# Substitutions in a minibinder against Stappiaceae MutT

The site on the DNA mismatch repair protein MutT from Stappiaceae posed a mixed chemical problem. Alanines, leucines and a threonine formed a largely nonpolar helical surface, with acidic and basic residues close by. A binder had to cover that surface without stranding the charges away from water or a partner.

Target sequence: MGRTTACAFKEAGKQVNPGHTRNIEGRNTISSDLSSPPFRPIIRSTPRAFILHEDKLLVQEKHHADKGLYYTLPGGKQEPGESLEEALKRECLEEIGAEITVGALLHVADLFRLKSEGKERQHQLDFIFSCTVDEDYEPKLGCHPDPHQTATRWISAEDAAHLRPLYVTKLFSLGCTRVPKVYLGPQND

Starting minibinder, 64 residues: QSPFSGGGDEDDEERALREAPLLEVLMHDASSPEQRRLALRLFERYRRGEMTMAEVLKEFFRSQ

The predicted pose of the binder on its target:
């Protein structure tokens, strides 16, 4: 990455939401599982970049000792004071060293994830944006890659089963234009 | 295309690890007995080399 200035823009990711430290959104939901663990008290907003080039998807490769190989879309948690687009540009620069162009909002999902060895659930709103990278971009690690990230790469549909969260596998396998609904509803990972 | 080594040199554990992500996706999204039966049929065709991972995923998701 020849853009060291971009890495210098990274701020420590403090989750400062003074009006949301304890809110009603943290209650248990009955709609997905009657015995489910409680939700953490915060709903996170998480923009993600869906970057297609010649039928390949740009992803972060991750390895976990117990889960093995999996792929994720670049992006991450929105910080207070950022727009979703600002957060997405910052995360892509930090994680994959890419200056992206943010296009249309393709999908929104309520993603429910198990955390703390299954003792809690995290509720995040995923915002999937169509994005592009510069023509000369070469996949690389940014200056602050995600935990377990080992590479950035273009994948084809033959690797789609490795995508997480699992609803992203469907989006890539069918193609975004074949999933007409913007709001995808609740998704469990 | 698989990040793992393929072909006839795989042992059973390596094959299971290579196949597990596809099975996980299919079983996660199979919400009815009919969809579970389709998922298993498609997975078996994949294991026999009759369909690629991409073909299985596309056919399965189109059925929803």
């Amino acid at each position: 990455m020849g853009r060291t200035t971009a890495c210098a823009f990274k701020e420590a990711g403090k989750q400062v939401n003074p009006g949301h430290t304890r809110n009603i959104e943290g209650r248990n939901t009955i709609s997905s599982d009657l015995s489910s663990p409680p939700f953490r008290p915060i709903i996170r907003s998480t923009p993600r970049a869906f970057i297609l080039h010649e039928d390949k998807l740009l992803v972060q490769e991750k390895h976990h000792a117990d889960k093995g190989l999996y792929y994720t879309l670049p992006g991450g948690k929105q910080e207070p004071g950022e727009s979703l687009e600002e957060a997405l540009k910052r995360e892509c620069l930090e994680e994959i060293g890419a200056e992206i162009t943010v296009g249309a909002l393709l999908h929104v999902a309520d993603l429910f994830r198990l955390k703390s060895e299954g003792k809690e659930r995290q509720h995040q709103l995923d915002f999937i944006f169509s994005c592009t990278v510069d023509e000369d971009y070469e996949p690389k690690l940014g200056c602050h890659p995600d935990p377990h990230q080992t590479a950035t790469r273009w994948i084809s549909a033959e690797d789609a089963a490795h995508l997480r969260p699992l609803y992203v596998t469907k989006l890539f396998s069918l193609g975004c234009t074949r999933v007409p609904k913007v709001y995808l509803g609740p998704q469990n990972d | 295309q698989s990040p793992f080594s393929g072909g006839g040199d795989e042992d059973d554990e390596e094959r299971a690890l290579r196949e597990a992500p596809l099975l996980e996706v299919l079983m996660h999204d199979a919400s009815s007995p009919e969809q579970r039966r389709l998922a298993l049929r498609l997975f078996e065709r994949y294991r026999r080399g009759e369909m690629t991972m991409a073909e299985v995923l596309k056919e399965f998701f189109r059925s929803q």

All structures and effects were computed, not determined by experiment. Each mutant was made from and compared with the baseline, the best design at that point. All substitutions were in the binder, and target residues are identified as such.

## Gln1→Glu, Thr52→Ser and Arg62→Glu

Gln1→Glu, Thr52→Ser and Arg62→Glu left the predicted interaction essentially undisturbed. In helix 3, Glu62 replaced a like-charge encounter with target Arg178 by a salt bridge. Loop residue Ser52 kept the hydrogen bond to target Glu158 but lost threonine's packing, and residue 1 stopped grazing target Asp159. Gains and losses may have cancelled, and the baseline was retained.

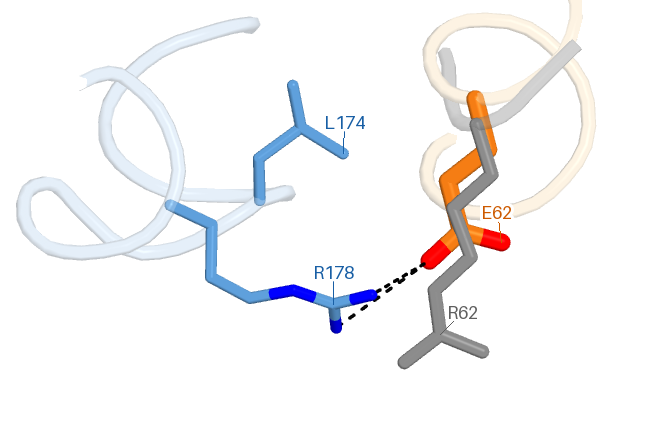
Arg62→Glu near target Leu174 and Arg178, with the old side chain gray, the new one orange and target residues blue. Only one of the repeated predictions is pictured each time, with dashes for its possible hydrogen bonds; the text counts only contacts that most of the models share.

## His28→Ile, Met53→His and Phe61→Tyr

In the calculations, His28→Ile, Met53→His and Phe61→Tyr appeared to compromise binding severely. His28 in helix 1 had contacted target Leu166 and hydrogen-bonded to the backbone of target Asn188. In helix 3, Met53 had rested on target Asp159 and Ala161, and Phe61 on target Thr169, Lys170, Ser173 and Leu174. No reliable complex emerged, possibly because histidine and tyrosine brought polar groups into these packed positions.

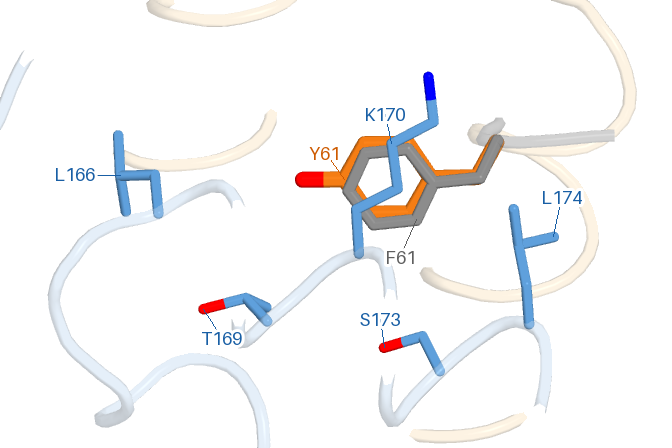
Phe61→Tyr beside target Thr169, Lys170, Ser173 and Leu174.

## Leu22→Gly, Leu57→Asn and Arg62→Asp

With Leu22→Gly, Leu57→Asn and Arg62→Asp, the modelled complex seemed far more loosely bound, and its geometry was uncertain. Leu57 in helix 3 had covered target Ala160, Ala161 and Thr169, a patch probably ill suited to an amide. Leu22 had only brushed target Ala161, but glycine could have destabilized helix 1. Aspartate offered the opposite charge to target Arg178, although it too forms helices poorly.

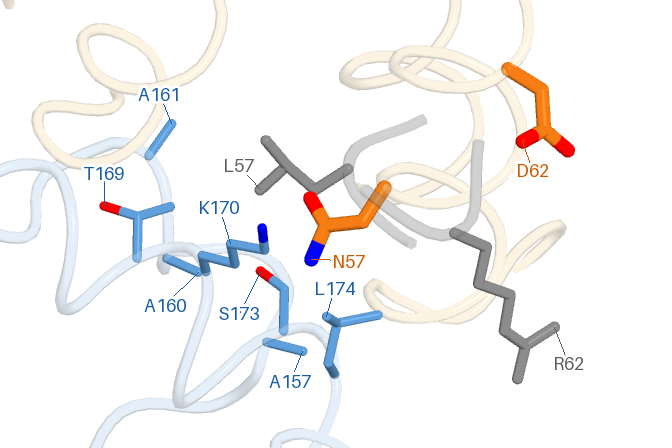
Leu57→Asn and Arg62→Asp overlaid on the baseline pose, with target Ala160, Ala161, Thr169 and Leu174.

## Phe4→Arg, Glu24→Leu and Val25→Lys

Phe4→Arg, Glu24→Leu and Val25→Lys amounted to a large predicted setback, and the binder could not be placed reliably. In helix 1, leucine could not reproduce the salt bridge from Glu24 to target Arg164, while lysine put a charge where Val25 had met target Ala161 and Thr169. Either might have been costly. Loop residue Phe4 had made no persistent contact.

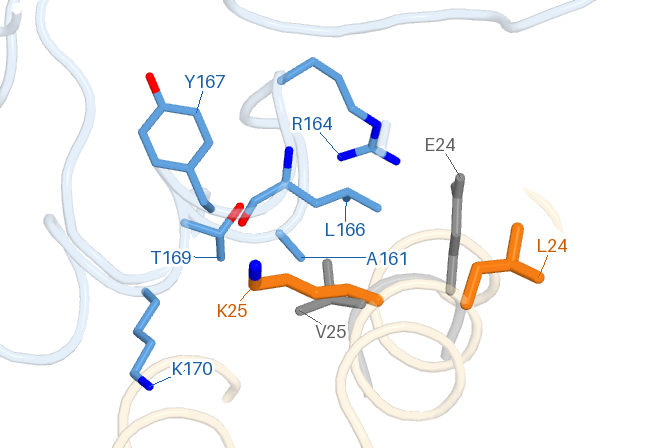
Glu24→Leu and Val25→Lys overlaid on the baseline pose, with target Ala161, Arg164 and Thr169.

## Pro3→Thr, Met53→Tyr and Gln64→Glu

The Pro3→Thr, Met53→Tyr and Gln64→Glu mutant was predicted to be a much worse binder and gave no dependable arrangement. Met53 had sat close against the target, its backbone hydrogen-bonded to target Glu158, so a rigid ring may not have fitted. Terminal Gln64 had hydrogen-bonded to target Lys170, which glutamate could in principle also do, and Pro3 had lacked a stable contact.

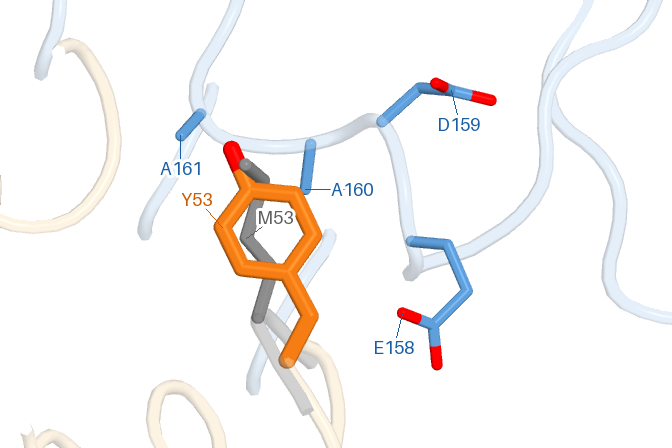
Met53→Tyr beside target Glu158, Asp159, Ala160 and Ala161.

## His28→Thr, Ala54→Lys and Phe61→Thr

Owing to His28→Thr, Ala54→Lys and Phe61→Thr, the computed interaction was badly undermined, leaving no well-defined binding mode. Threonine probably could not cover the surfaces that the two rings had occupied. Ala54 in helix 3 had nestled against target Ala157 and Glu158, where lysine may have been too bulky despite the nearby acid. The starting design remained the baseline.

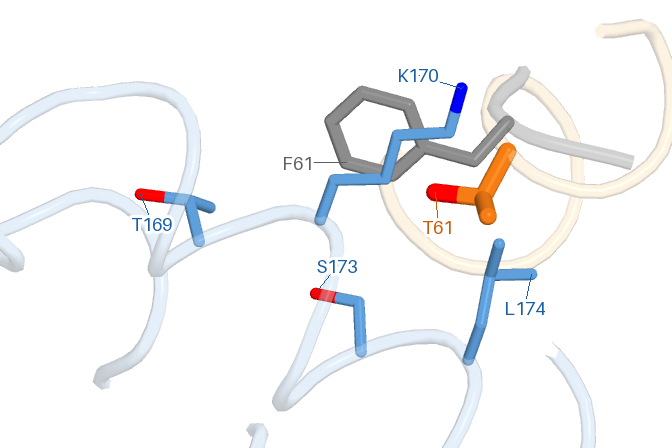
Phe61→Thr overlaid on the baseline pose, with target Thr169, Lys170, Ser173 and Leu174.

## Leu17→Arg and Pro21→Ala

According to the modelling, Leu17→Arg and Pro21→Ala appeared to boost binding. Arg17 reached target Leu69, whereas leucine had had no consistent partner. Ala21 kept proline's contacts with target Ala161 and His162 and may have regularized helix 1. Elsewhere, binder Arg18 gained a salt bridge to target Asp159, although binder Glu14 approached the same acid and Ala54 and Leu57 lost some packing. Both substitutions were carried forward.

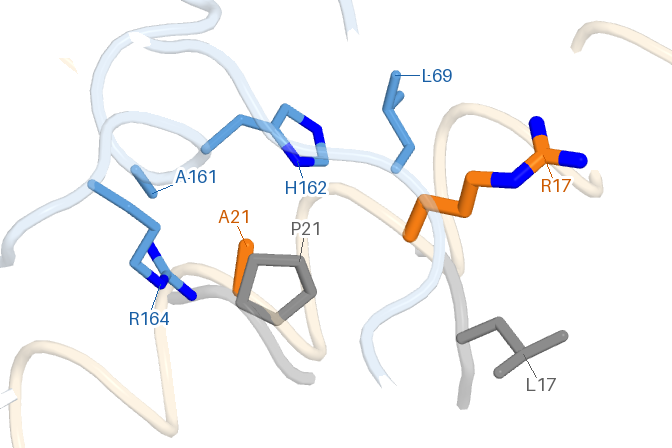
Pro21→Ala and Leu17→Arg with target Leu69, Ala161 and His162.

## Arg17→Gln and Lys58→Arg

With Arg17→Gln and Lys58→Arg, the predicted complex seemed about as tightly bound. Gln17 only skimmed target Leu69 and His162, suggesting that arginine's packing there was dispensable. In helix 3, Arg58 made the same marginal contact with target Ser173 and Leu174 as lysine had. The baseline was unchanged.

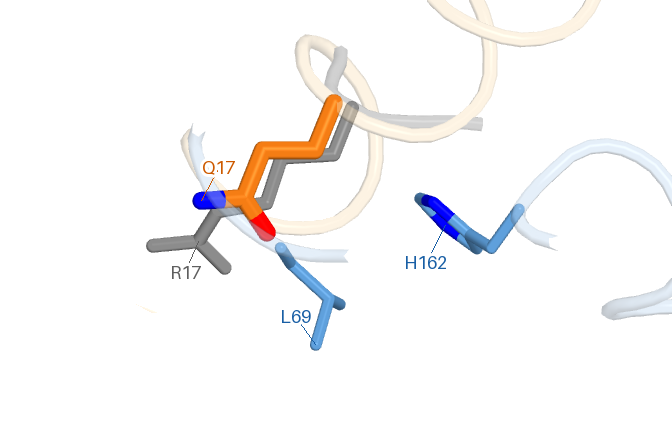
Arg17→Gln near target Leu69 and His162.

## Met27→Arg, Lys58→Arg and Arg62→Glu

Met27→Arg, Lys58→Arg and Arg62→Glu yielded a predicted improvement, and all three entered the baseline. Glu62 formed a salt bridge with target Arg178, although Arg58 now lay near that same positive charge. Residue 27 had no lasting target contact in either form. Because Glu62 and Arg58 had each appeared in a neutral mutant, the gain may have depended on context, and the contacts did not fully explain it.

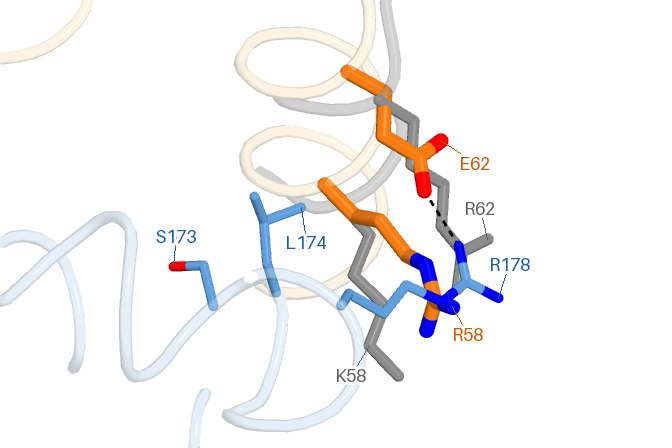
Lys58→Arg and Arg62→Glu with target Ser173, Leu174 and Arg178.

## Arg18→Tyr, Glu24→Trp and Tyr46→Leu

The Arg18→Tyr, Glu24→Trp and Tyr46→Leu mutant was expected to bind far worse. Tyr18 reduced the salt bridge with target Asp159 to a hydrogen bond, and Trp24 exchanged the bridge to target Arg164 for packing against target Leu166. In helix 2, Leu46 lost tyrosine's hydrogen bond to target Glu158. New contacts elsewhere apparently could not replace these polar pairings.

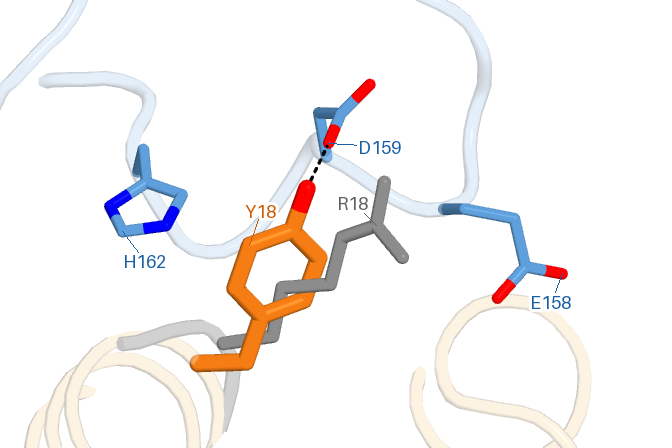
Arg18→Tyr near target Glu158, Asp159 and His162.

## Arg18→Gln, Leu57→Tyr and Arg58→Leu

Arg18→Gln, Leu57→Tyr and Arg58→Leu greatly weakened the predicted interaction, and no trustworthy placement was found. Glutamine lacked the charge that had paired with target Asp159, and tyrosine may have overfilled leucine's place against target Ala160. Any benefit of removing a positive charge near target Arg178 was outweighed.

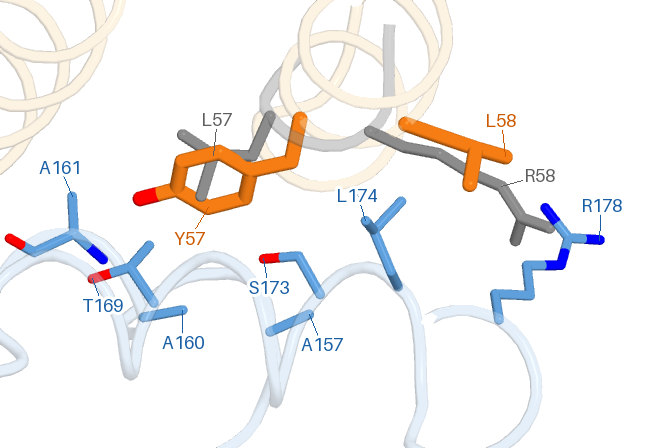
Leu57→Tyr and Arg58→Leu with target Ala160, Ser173, Leu174 and Arg178.

## Arg17→Phe and His28→Trp

In the model, Arg17→Phe and His28→Trp appeared to compromise binding. Phe17, like Arg17 in this baseline, made only glancing contact with target Leu69 and His162. Trp28 still leaned on target Leu166, but the binder shifted, perhaps to accommodate the larger ring. Neither substitution was kept.

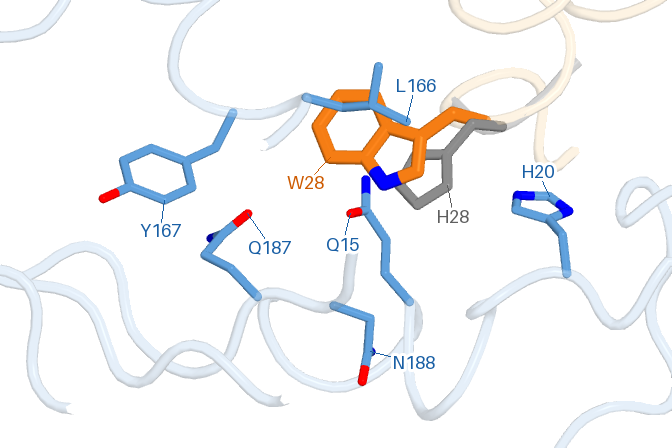
His28→Trp near target Leu166, Tyr167 and Asn188, with the old binder overlaid on the new pose.

## Ala21→Leu, Leu22→Asp and Met53→Leu

With Ala21→Leu, Leu22→Asp and Met53→Leu, the computed complex seemed much more loosely bound and had no convincing orientation. All three positions had bordered target Ala161, although Leu22 did so only lightly. Added bulk at 21, a charge at 22 or branching at 53 could each have disturbed the fit around that small nonpolar residue.

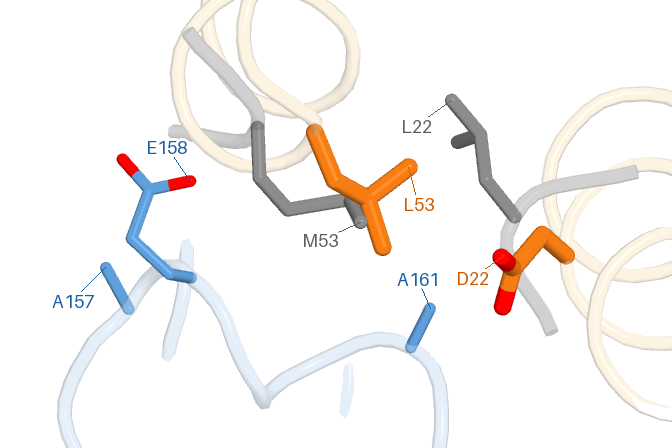
Met53→Leu and Leu22→Asp with target Ala157, Glu158 and Ala161.

## Asp29→Phe, Gln35→Glu and Thr52→Ser

The net result of Asp29→Phe, Gln35→Glu and Thr52→Ser was an improvement in predicted binding, and this mutant became the baseline. Phe29 in helix 1 lay against target Leu166 and Lys170, which aspartate had not engaged. Ser52 turned a faint contact with target Glu158 into a hydrogen bond, and binder Arg18 and Met53 also gained hydrogen bonds to that residue. Position 35 in helix 2 stayed out of contact. The added nonpolar coverage plausibly helped, but its effect was not isolated.

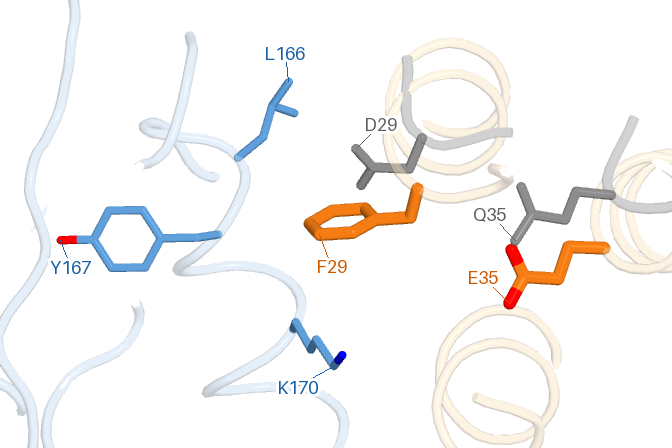
Asp29→Phe and Gln35→Glu with target Leu166, Tyr167 and Lys170.

## Ala21→Trp, Ser52→His and Phe61→Met

The Ala21→Trp, Ser52→His and Phe61→Met mutant was computed to be a far poorer binder. Trp21 spread across target Ala160 through Leu163 and Thr169, but the binder moved and its Val25 lost contact with target Ala161. His52 touched target Glu158 without the hydrogen bond, and Met61 retained target Lys170 and Leu174 but not Thr169 or Ser173. The indole's broader contacts may have come at the expense of the surrounding fit.

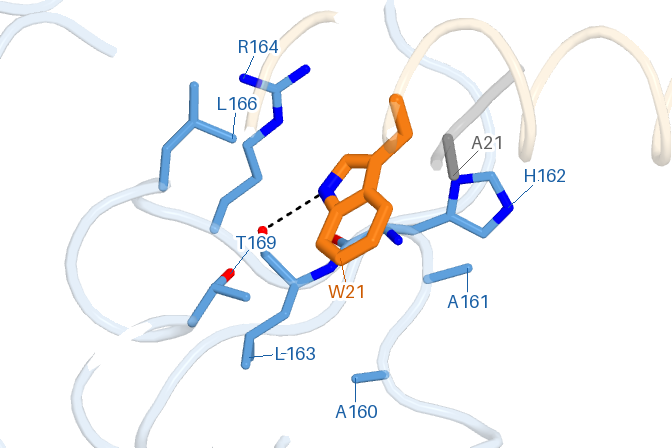
Ala21→Trp among target Ala160, Ala161, His162, Leu163 and Thr169.

## The final design and the target's preferences

The best design combined Leu17→Arg, Pro21→Ala, Met27→Arg, Asp29→Phe, Gln35→Glu, Thr52→Ser, Lys58→Arg and Arg62→Glu. It was predicted to bind far better than the starting design, through a confidently modelled interface.

Final sequence: QSPFSGGGDEDDEERARREAALLEVLRHFASSPEERRLALRLFERYRRGEMSMAEVLREFFESQ

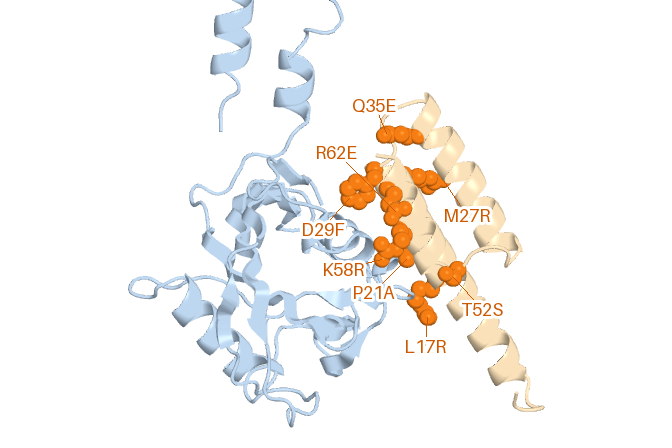
The final complex, with the target pale blue, the binder pale orange and side chains that differ from the start as orange spheres.

The predictions favored a closely fitted nonpolar center on helices 1 and 3. A small residue at 21 joined Val25, Met53 and Leu57 around target Ala161, with compact Ala54 alongside. His28 and Phe29 covered target Leu166, and Phe61 spanned target Thr169, Lys170, Ser173 and Leu174.

At the rim, they favored complementary polar groups: Arg18 for target Asp159, Glu24 for target Arg164, a small hydroxyl-bearing residue at 52 for target Glu158 and, less decisively, Glu62 for target Arg178. They disfavored mutants with extra bulk at 21, 28 or 54, polar or charged groups at 25 or 57, replacements for Met53 or Phe61, or broken salt bridges at 18 and 24. Because every mutant carried several substitutions, these positional preferences remained inferences.